# Nanobody variants against a DUF2524 domain-containing protein

The target was a DUF2524 domain-containing protein from Bacillaceae.

Target sequence: MATRQSVEDFLAKSSEVYDSASEQYETYLKQEHFNDPEYIEAQVKLEDLVNELNKLTLSANDQQKELLYRTRLQLQSLQNQMILKKSYQK

Starting nanobody, numbered sequentially rather than by an antibody scheme: QVQLQESGGGLVQAGGSLRLSCTTSGFPFSPSELSWFRQAPGEEREFVGRIIEVFGRARYADSVKGRFTISRDNAKNTFYLQMNSLKTEDTAVYYCAARWPGMEPTYWGQGTQVTVSS

Backbone model:
Amino acid sequence: MATRQSVEDFLAKSSEVYDSASEQYETYLKQEHFNDPEYIEAQVKLEDLVNELNKLTLSANDQQKELLYRTRLQLQSLQNQMILKKSYQK
Amino acid sequence: QVQLQESGGGLVQAGGSLRLSCTTSGFPFSPSELSWFRQAPGEEREFVGRIIEVFGRARYADSVKGRFTISRDNAKNTFYLQMNSLKTEDTAVYYCAARWPGMEPTYWGQGTQVTVSS
Repeated sequence: MATRQSVEDFLAKSSEVYDSASEQYETYLKQEHFNDPEYIEAQVKLEDLVNELNKLTLSANDQQKELLYRTRLQLQSLQNQMILKKSYQK
Repeated sequence: QVQLQESGGGLVQAGGSLRLSCTTSGFPFSPSELSWFRQAPGEEREFVGRIIEVFGRARYADSVKGRFTISRDNAKNTFYLQMNSLKTEDTAVYYCAARWPGMEPTYWGQGTQVTVSS
């Protein structure tokens, strides 16, 4: 069930996981961490967050749904970059 | 075309303060993610701090935690890096970088020089 506190707790957790996954992605781009367990673990944690977010959205009010939708876009953007091993390199 | 412009760099004594600005233009929406990086001559670019819209808070490198603060002016498409208690090791070119969801790549500013003298 979505409450103000449960959404706030989720966003705090999501921020921590997002930052850690961003670091893994940036390290991957620099060092070619092919099949790195920490990189794979970061991808799993992001997917778990998206699944939790979808469950929260089911019981969220309209304002919370908008926030959770924007949060999902943020999480999934990073997931997509991490899946595409040939990200845009300039 | 998206552009980022840093300003506010300069020379300051150790222990002093500076505020850097990063103004974004060329896109009607604010970025979902804005980061500050720095690079001293001969060194790799170093992460300084990042703010992400939906999370509502900033995260900082350990080396600047408690001294640097990222903030935003909602009306001006401008983000700030407030740098307090500056040290000589903070001397670097400071860059802002921004992302919008669904847009690749990350967009970078040209950098602004910060020099901290002892």

All structures and outcomes here were predicted computationally, and none was measured.

## Threonine in place of Arg59, aspartate in place of Pro105

Threonine in place of the binder's Arg59 (CDR2), with aspartate in place of Pro105 (CDR3), gave a predicted gain. Thr59 still packed against target Asp19 without arginine's salt bridge, while Asp105 grazed target Gln81 where proline had made no lasting contact. These contacts did not explain the gain, and neither swap was tested alone. Both were carried forward.

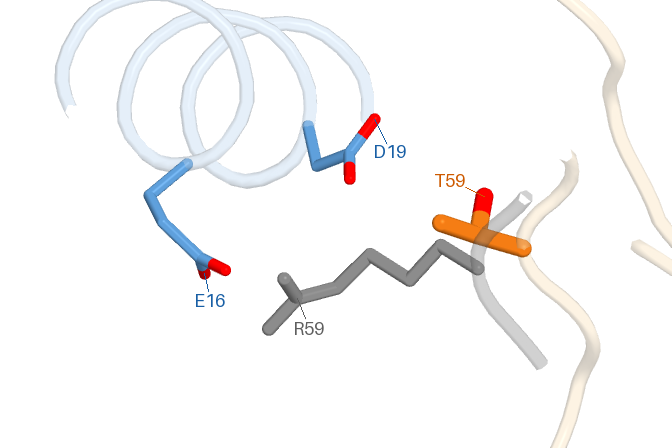
Threonine (orange) in place of Arg59 (gray), with target Glu16 and Asp19 (blue). Each close-up shows one of several predicted models, with close polar atoms joined by dashes; the text goes by what most predictions agree on, which may be fewer bonds.

## Valine in place of Pro101

Valine in place of Pro101 in CDR3 was computed to be about neutral. Proline had only brushed target Leu73, whereas valine packed against Leu73 and Gln74, and binder Arg99 gained a hydrogen bond to target Tyr18. The added contacts brought no clear benefit, so proline stayed.

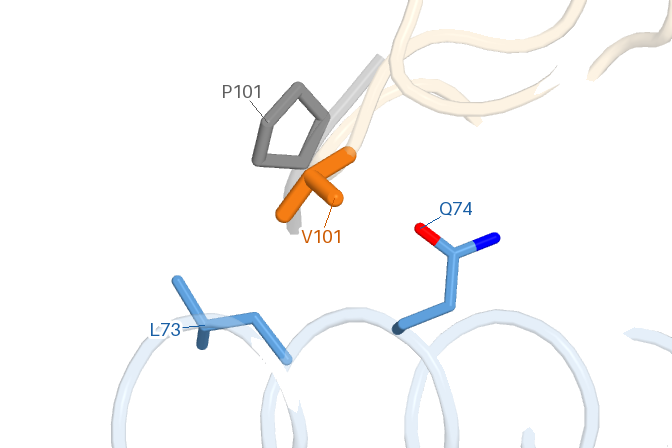
Valine in place of Pro101, with target Leu73 and Gln74.

## Leucine in place of Phe55, threonine in place of Arg99

Leucine in place of Phe55 (CDR2) and threonine in place of Arg99 (CDR3) together produced a large predicted loss. Phe55 had rested against target Ser14, Ser15 and Tyr18, and Arg99 had hydrogen-bonded to target Ser77 and Gln81. The variant could not be placed reliably, and either smaller side chain might have been responsible.

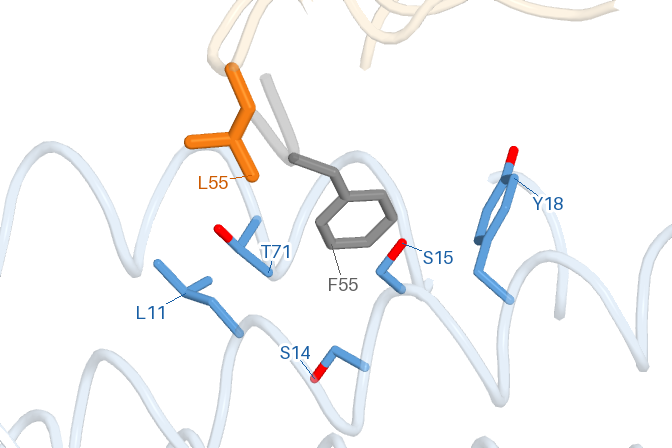
Leucine in place of Phe55, overlaid on the earlier pose, with target Ser14, Ser15 and Tyr18.

## Arginine in place of Ser32, glutamate in place of Arg99

With arginine in place of Ser32 (CDR1) and glutamate in place of Arg99, the nanobody was predicted to bind far worse. Ser32 had hydrogen-bonded to target Gln74. No dependable complex emerged, perhaps because arginine crowded that site or because glutamate could not donate Arg99's hydrogen bonds.

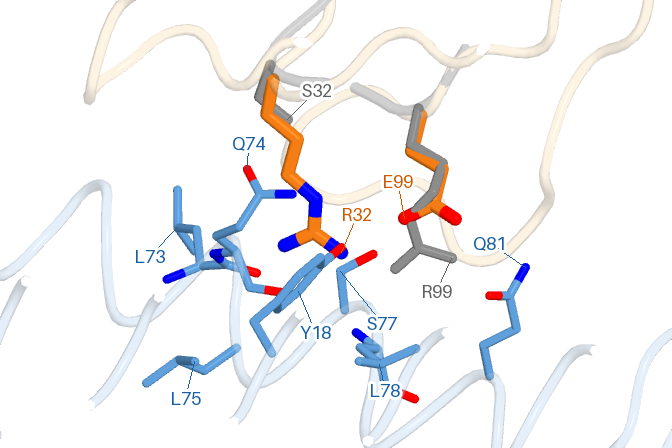
Arginine in place of Ser32 and glutamate in place of Arg99, overlaid on the earlier pose, with target Gln74, Ser77 and Gln81.

## Tyrosine in place of Glu33

Tyrosine in place of Glu33 in CDR1 was computed to be highly unfavorable. Glutamate had packed against target Tyr18 and hydrogen-bonded to both Tyr18 and Gln74. The variant's placement was uncertain, but a bulky ring probably could not reproduce the carboxylate's bonding geometry.

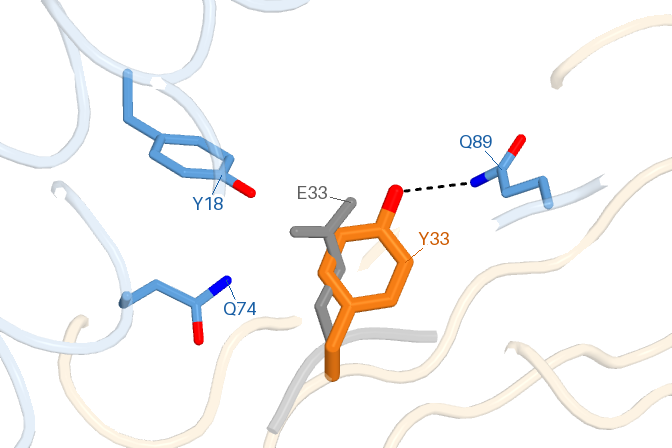
Tyrosine in place of Glu33, with target Tyr18 and Gln74.

## Arginine in place of Glu33

Arginine in place of the binder's Glu33 was predicted to weaken binding greatly. It replaced a hydrogen-bond acceptor with a longer, positive donor and left no trustworthy pose. Together with the tyrosine result, this suggested that target Tyr18 and Gln74 suited a smaller acceptor here.

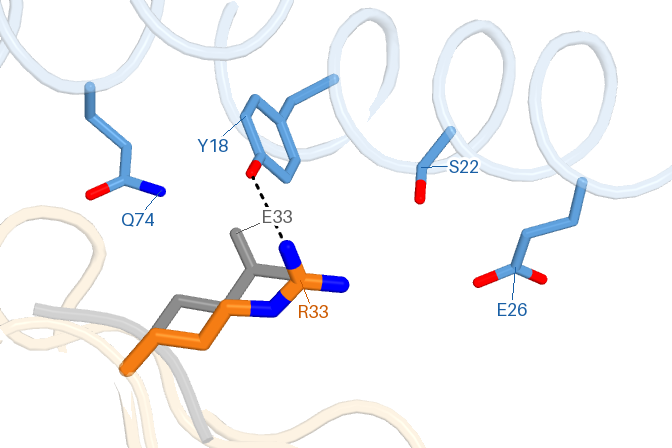
Arginine in place of Glu33, with target Tyr18, Ser22, Glu26 and Gln74.

## Glutamate in place of Val54, tryptophan in place of Arg99

Combining glutamate in place of Val54 (CDR2) with tryptophan in place of Arg99 led to a large predicted loss. Valine had nestled among target Leu67, Arg70, Thr71 and Gln74, and the variant had no well-defined binding mode. Burying a charge there, or replacing Arg99's polar tip with a large ring, could each have been costly.

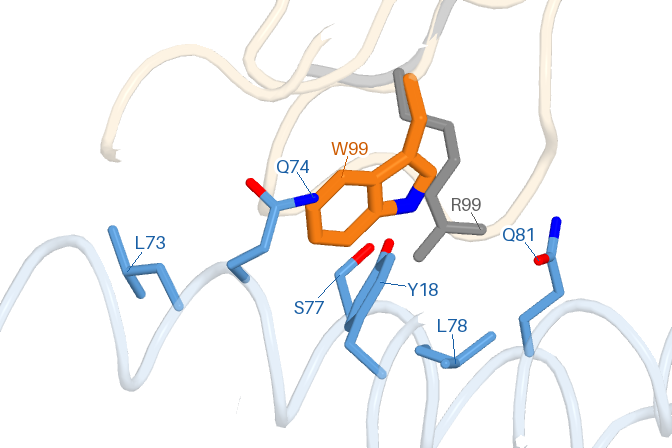
Tryptophan in place of Arg99, overlaid on the earlier pose, with target Tyr18, Ser77 and Gln81.

## Alanine in place of Arg99, isoleucine in place of Met103

The CDR3 variant with alanine in place of Arg99 and isoleucine in place of Met103 was predicted to bind worse. Neither new residue kept a steady contact, so Arg99's hydrogen bonds and Met103's backbone bond to target Ser77 disappeared. Binder Val54 also lost its packing against target Gln74. The two swaps' effects could not be separated.

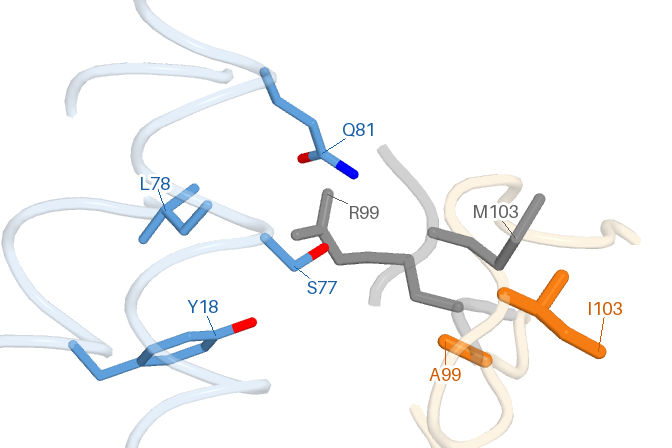
Alanine in place of Arg99 and isoleucine in place of Met103, with target Ser77 and Gln81.

## Alanine in place of Phe55

Alanine in place of the binder's Phe55 was predicted to weaken binding sharply. The nanobody no longer adopted a convincing pose. A methyl group presumably could not cover the helical surface around target Ser14, Ser15 and Tyr18 as the ring had.

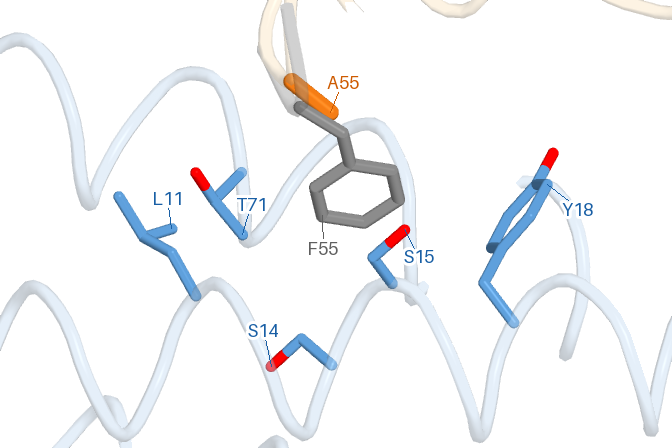
Alanine in place of Phe55, overlaid on the earlier pose, with target Ser14, Ser15 and Tyr18.

## Valine in place of Thr106

Valine in place of Thr106 in CDR3 was computed to be unfavorable. Exchanging a hydroxyl for a methyl preserved the shape but removed a hydrogen bond to target Gln81. Val106 and the binder's framework residue Phe37 now packed against target Tyr88, which apparently did not compensate.

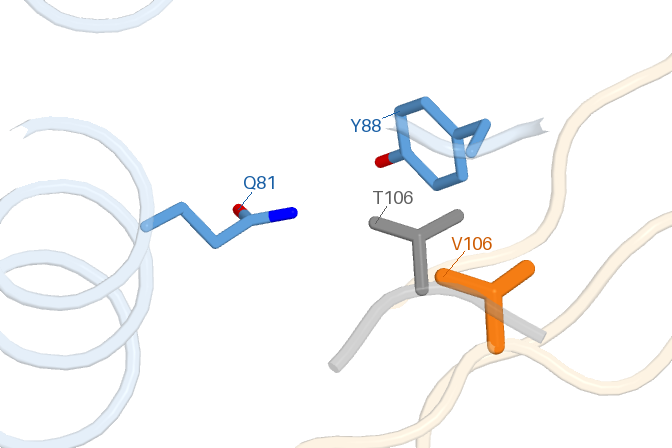
Valine in place of Thr106, with target Gln81 and Tyr88.

## Lysine in place of Arg99

Lysine in place of the binder's Arg99 was predicted to strengthen binding. It kept the positive charge and hydrogen bonds to target Ser77 and Gln81, gave up the bond to Ser77's backbone, and added one to target Tyr18. Binder Glu104 also gained a hydrogen bond to target Asn80. The compact amine may have fitted between these polar partners better than arginine's broad tip. This became the best design so far.

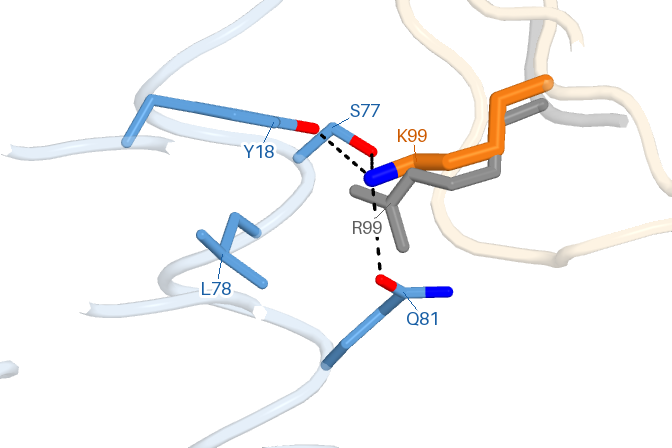
Lysine in place of Arg99, with target Tyr18, Ser77 and Gln81.

## Leucine in place of Thr59, aspartate in place of Glu104

Leucine in place of Thr59, paired with aspartate in place of Glu104 (CDR3), gave a large predicted loss against the best design so far. Leucine packed more fully against target Asp19, but Asp104 lost glutamate's contacts with target Asn80 and Gln81. Binder Ser32 lost its bond to target Gln74, and binder Glu33 and Lys99 lost contacts with target Tyr18. New contacts with target Ser22 and Tyr88 suggested a shifted interface, attributable to either swap or both.

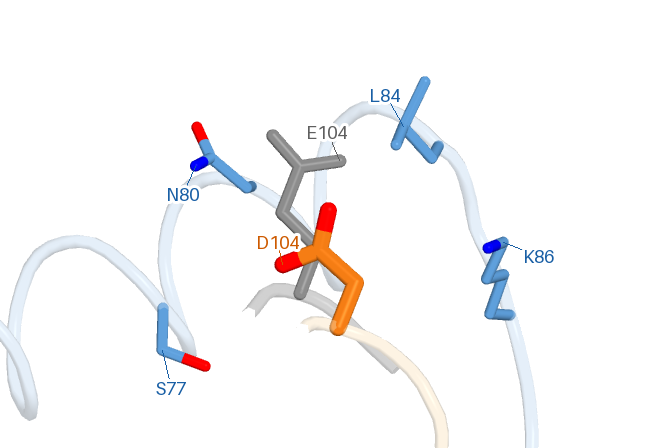
Aspartate in place of Glu104, with target Ser77, Asn80, Leu84 and Lys86.

## Methionine in place of Phe55

With methionine in place of Phe55, the nanobody was predicted to bind far worse. Its position on the target became unclear. Methionine was hydrophobic and fairly large, so the surface by target Tyr18 seemed to need the flat ring as well.

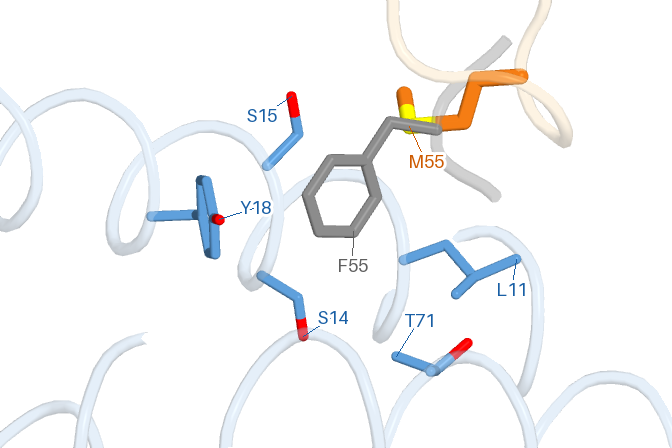
Methionine in place of Phe55, overlaid on the earlier pose, with target Ser14, Ser15 and Tyr18.

## Lysine in place of Ile52, leucine in place of Lys99

Lysine in place of Ile52 (CDR2) plus leucine in place of Lys99 was computed to be strongly unfavorable. One swap put a charge where isoleucine had packed against target Tyr18 and Gln74, and the other removed a hydrogen-bonding amine. Either could have explained why no reliable arrangement was found.

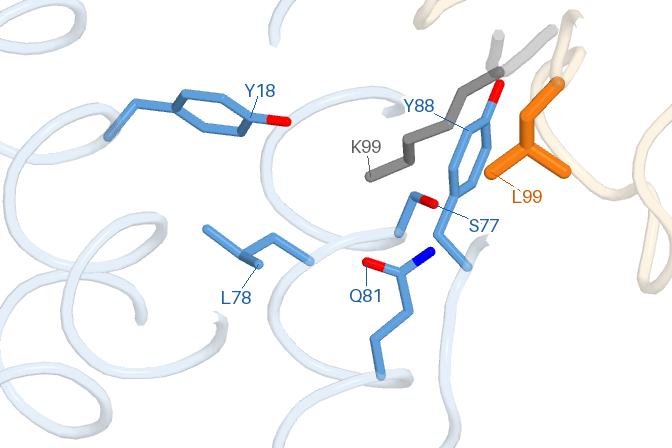
Leucine in place of Lys99, with target Tyr18, Ser77 and Gln81.

## Valine in place of Ile52

Valine in place of the binder's Ile52 yielded a predicted gain. Both residues packed against target Tyr18 and Gln74, so the contacts did not explain the difference, though one fewer carbon may have eased a tight fit. The swap was carried forward.

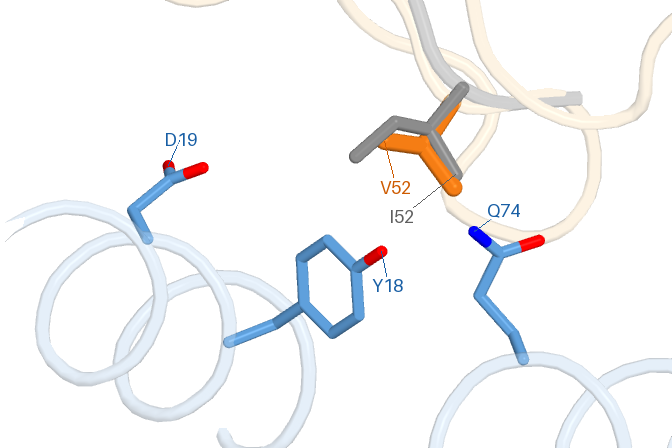
Valine in place of Ile52, with target Tyr18, Asp19 and Gln74.

## Tyrosine in place of Lys99

Tyrosine in place of the binder's Lys99 was predicted to weaken binding severely. The ring lay against target Ser77 but made none of lysine's hydrogen bonds. Binder Met103 lost its bond to target Ser77, and binder Glu104 and Thr106 lost theirs to target Gln81, suggesting that the ring displaced CDR3. Lysine stayed.

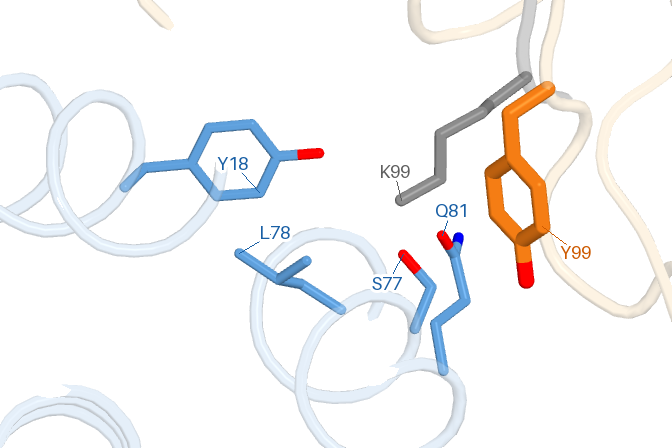
Tyrosine in place of Lys99, with target Tyr18, Ser77 and Gln81.

## Final design

The best design overall carried Val52, Thr59, Lys99 and Asp105. It had a confidently modelled interface and was predicted to bind far better than the starting nanobody.

Final sequence: QVQLQESGGGLVQAGGSLRLSCTTSGFPFSPSELSWFRQAPGEEREFVGRIVEVFGRATYADSVKGRFTISRDNAKNTFYLQMNSLKTEDTAVYYCAAKWPGMEDTYWGQGTQVTVSS

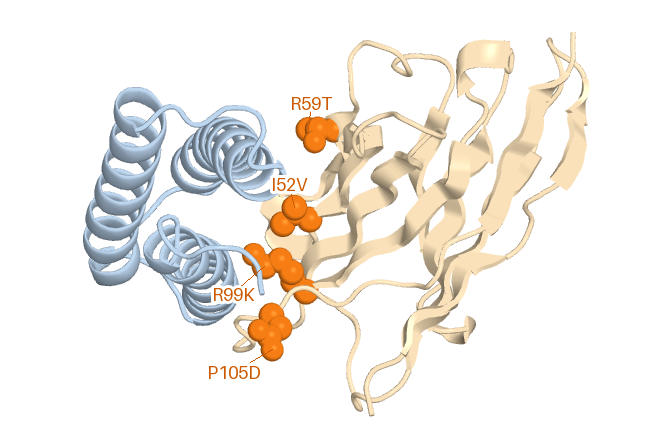
The final complex, with the target pale blue, the binder pale orange and the side chains that differ from the start as orange spheres.

## What the predictions favored

The predictions favored a binder that surrounded target Tyr18 and Gln74 with both packing and hydrogen bonds. On the binder, this meant an aromatic ring at 55, a small branched hydrophobic residue at 52, glutamate at 33, and lysine at 99, which also reached target Ser77 and Gln81. A hydroxyl at binder position 106 was preferred for bonding to target Gln81.

Binder Ser32, Val54, Met103 and Glu104 also lined the interface, but were changed only in pairs of swaps. Binder Arg50, Glu53 and Arg57 formed salt bridges and were never varied.

The predictions argued against removing the binder's Phe55 ring, putting bulky or positive residues at 33, or placing aromatic residues at 99. Added contacts did not guarantee a predicted gain, and even conservative swaps went both ways.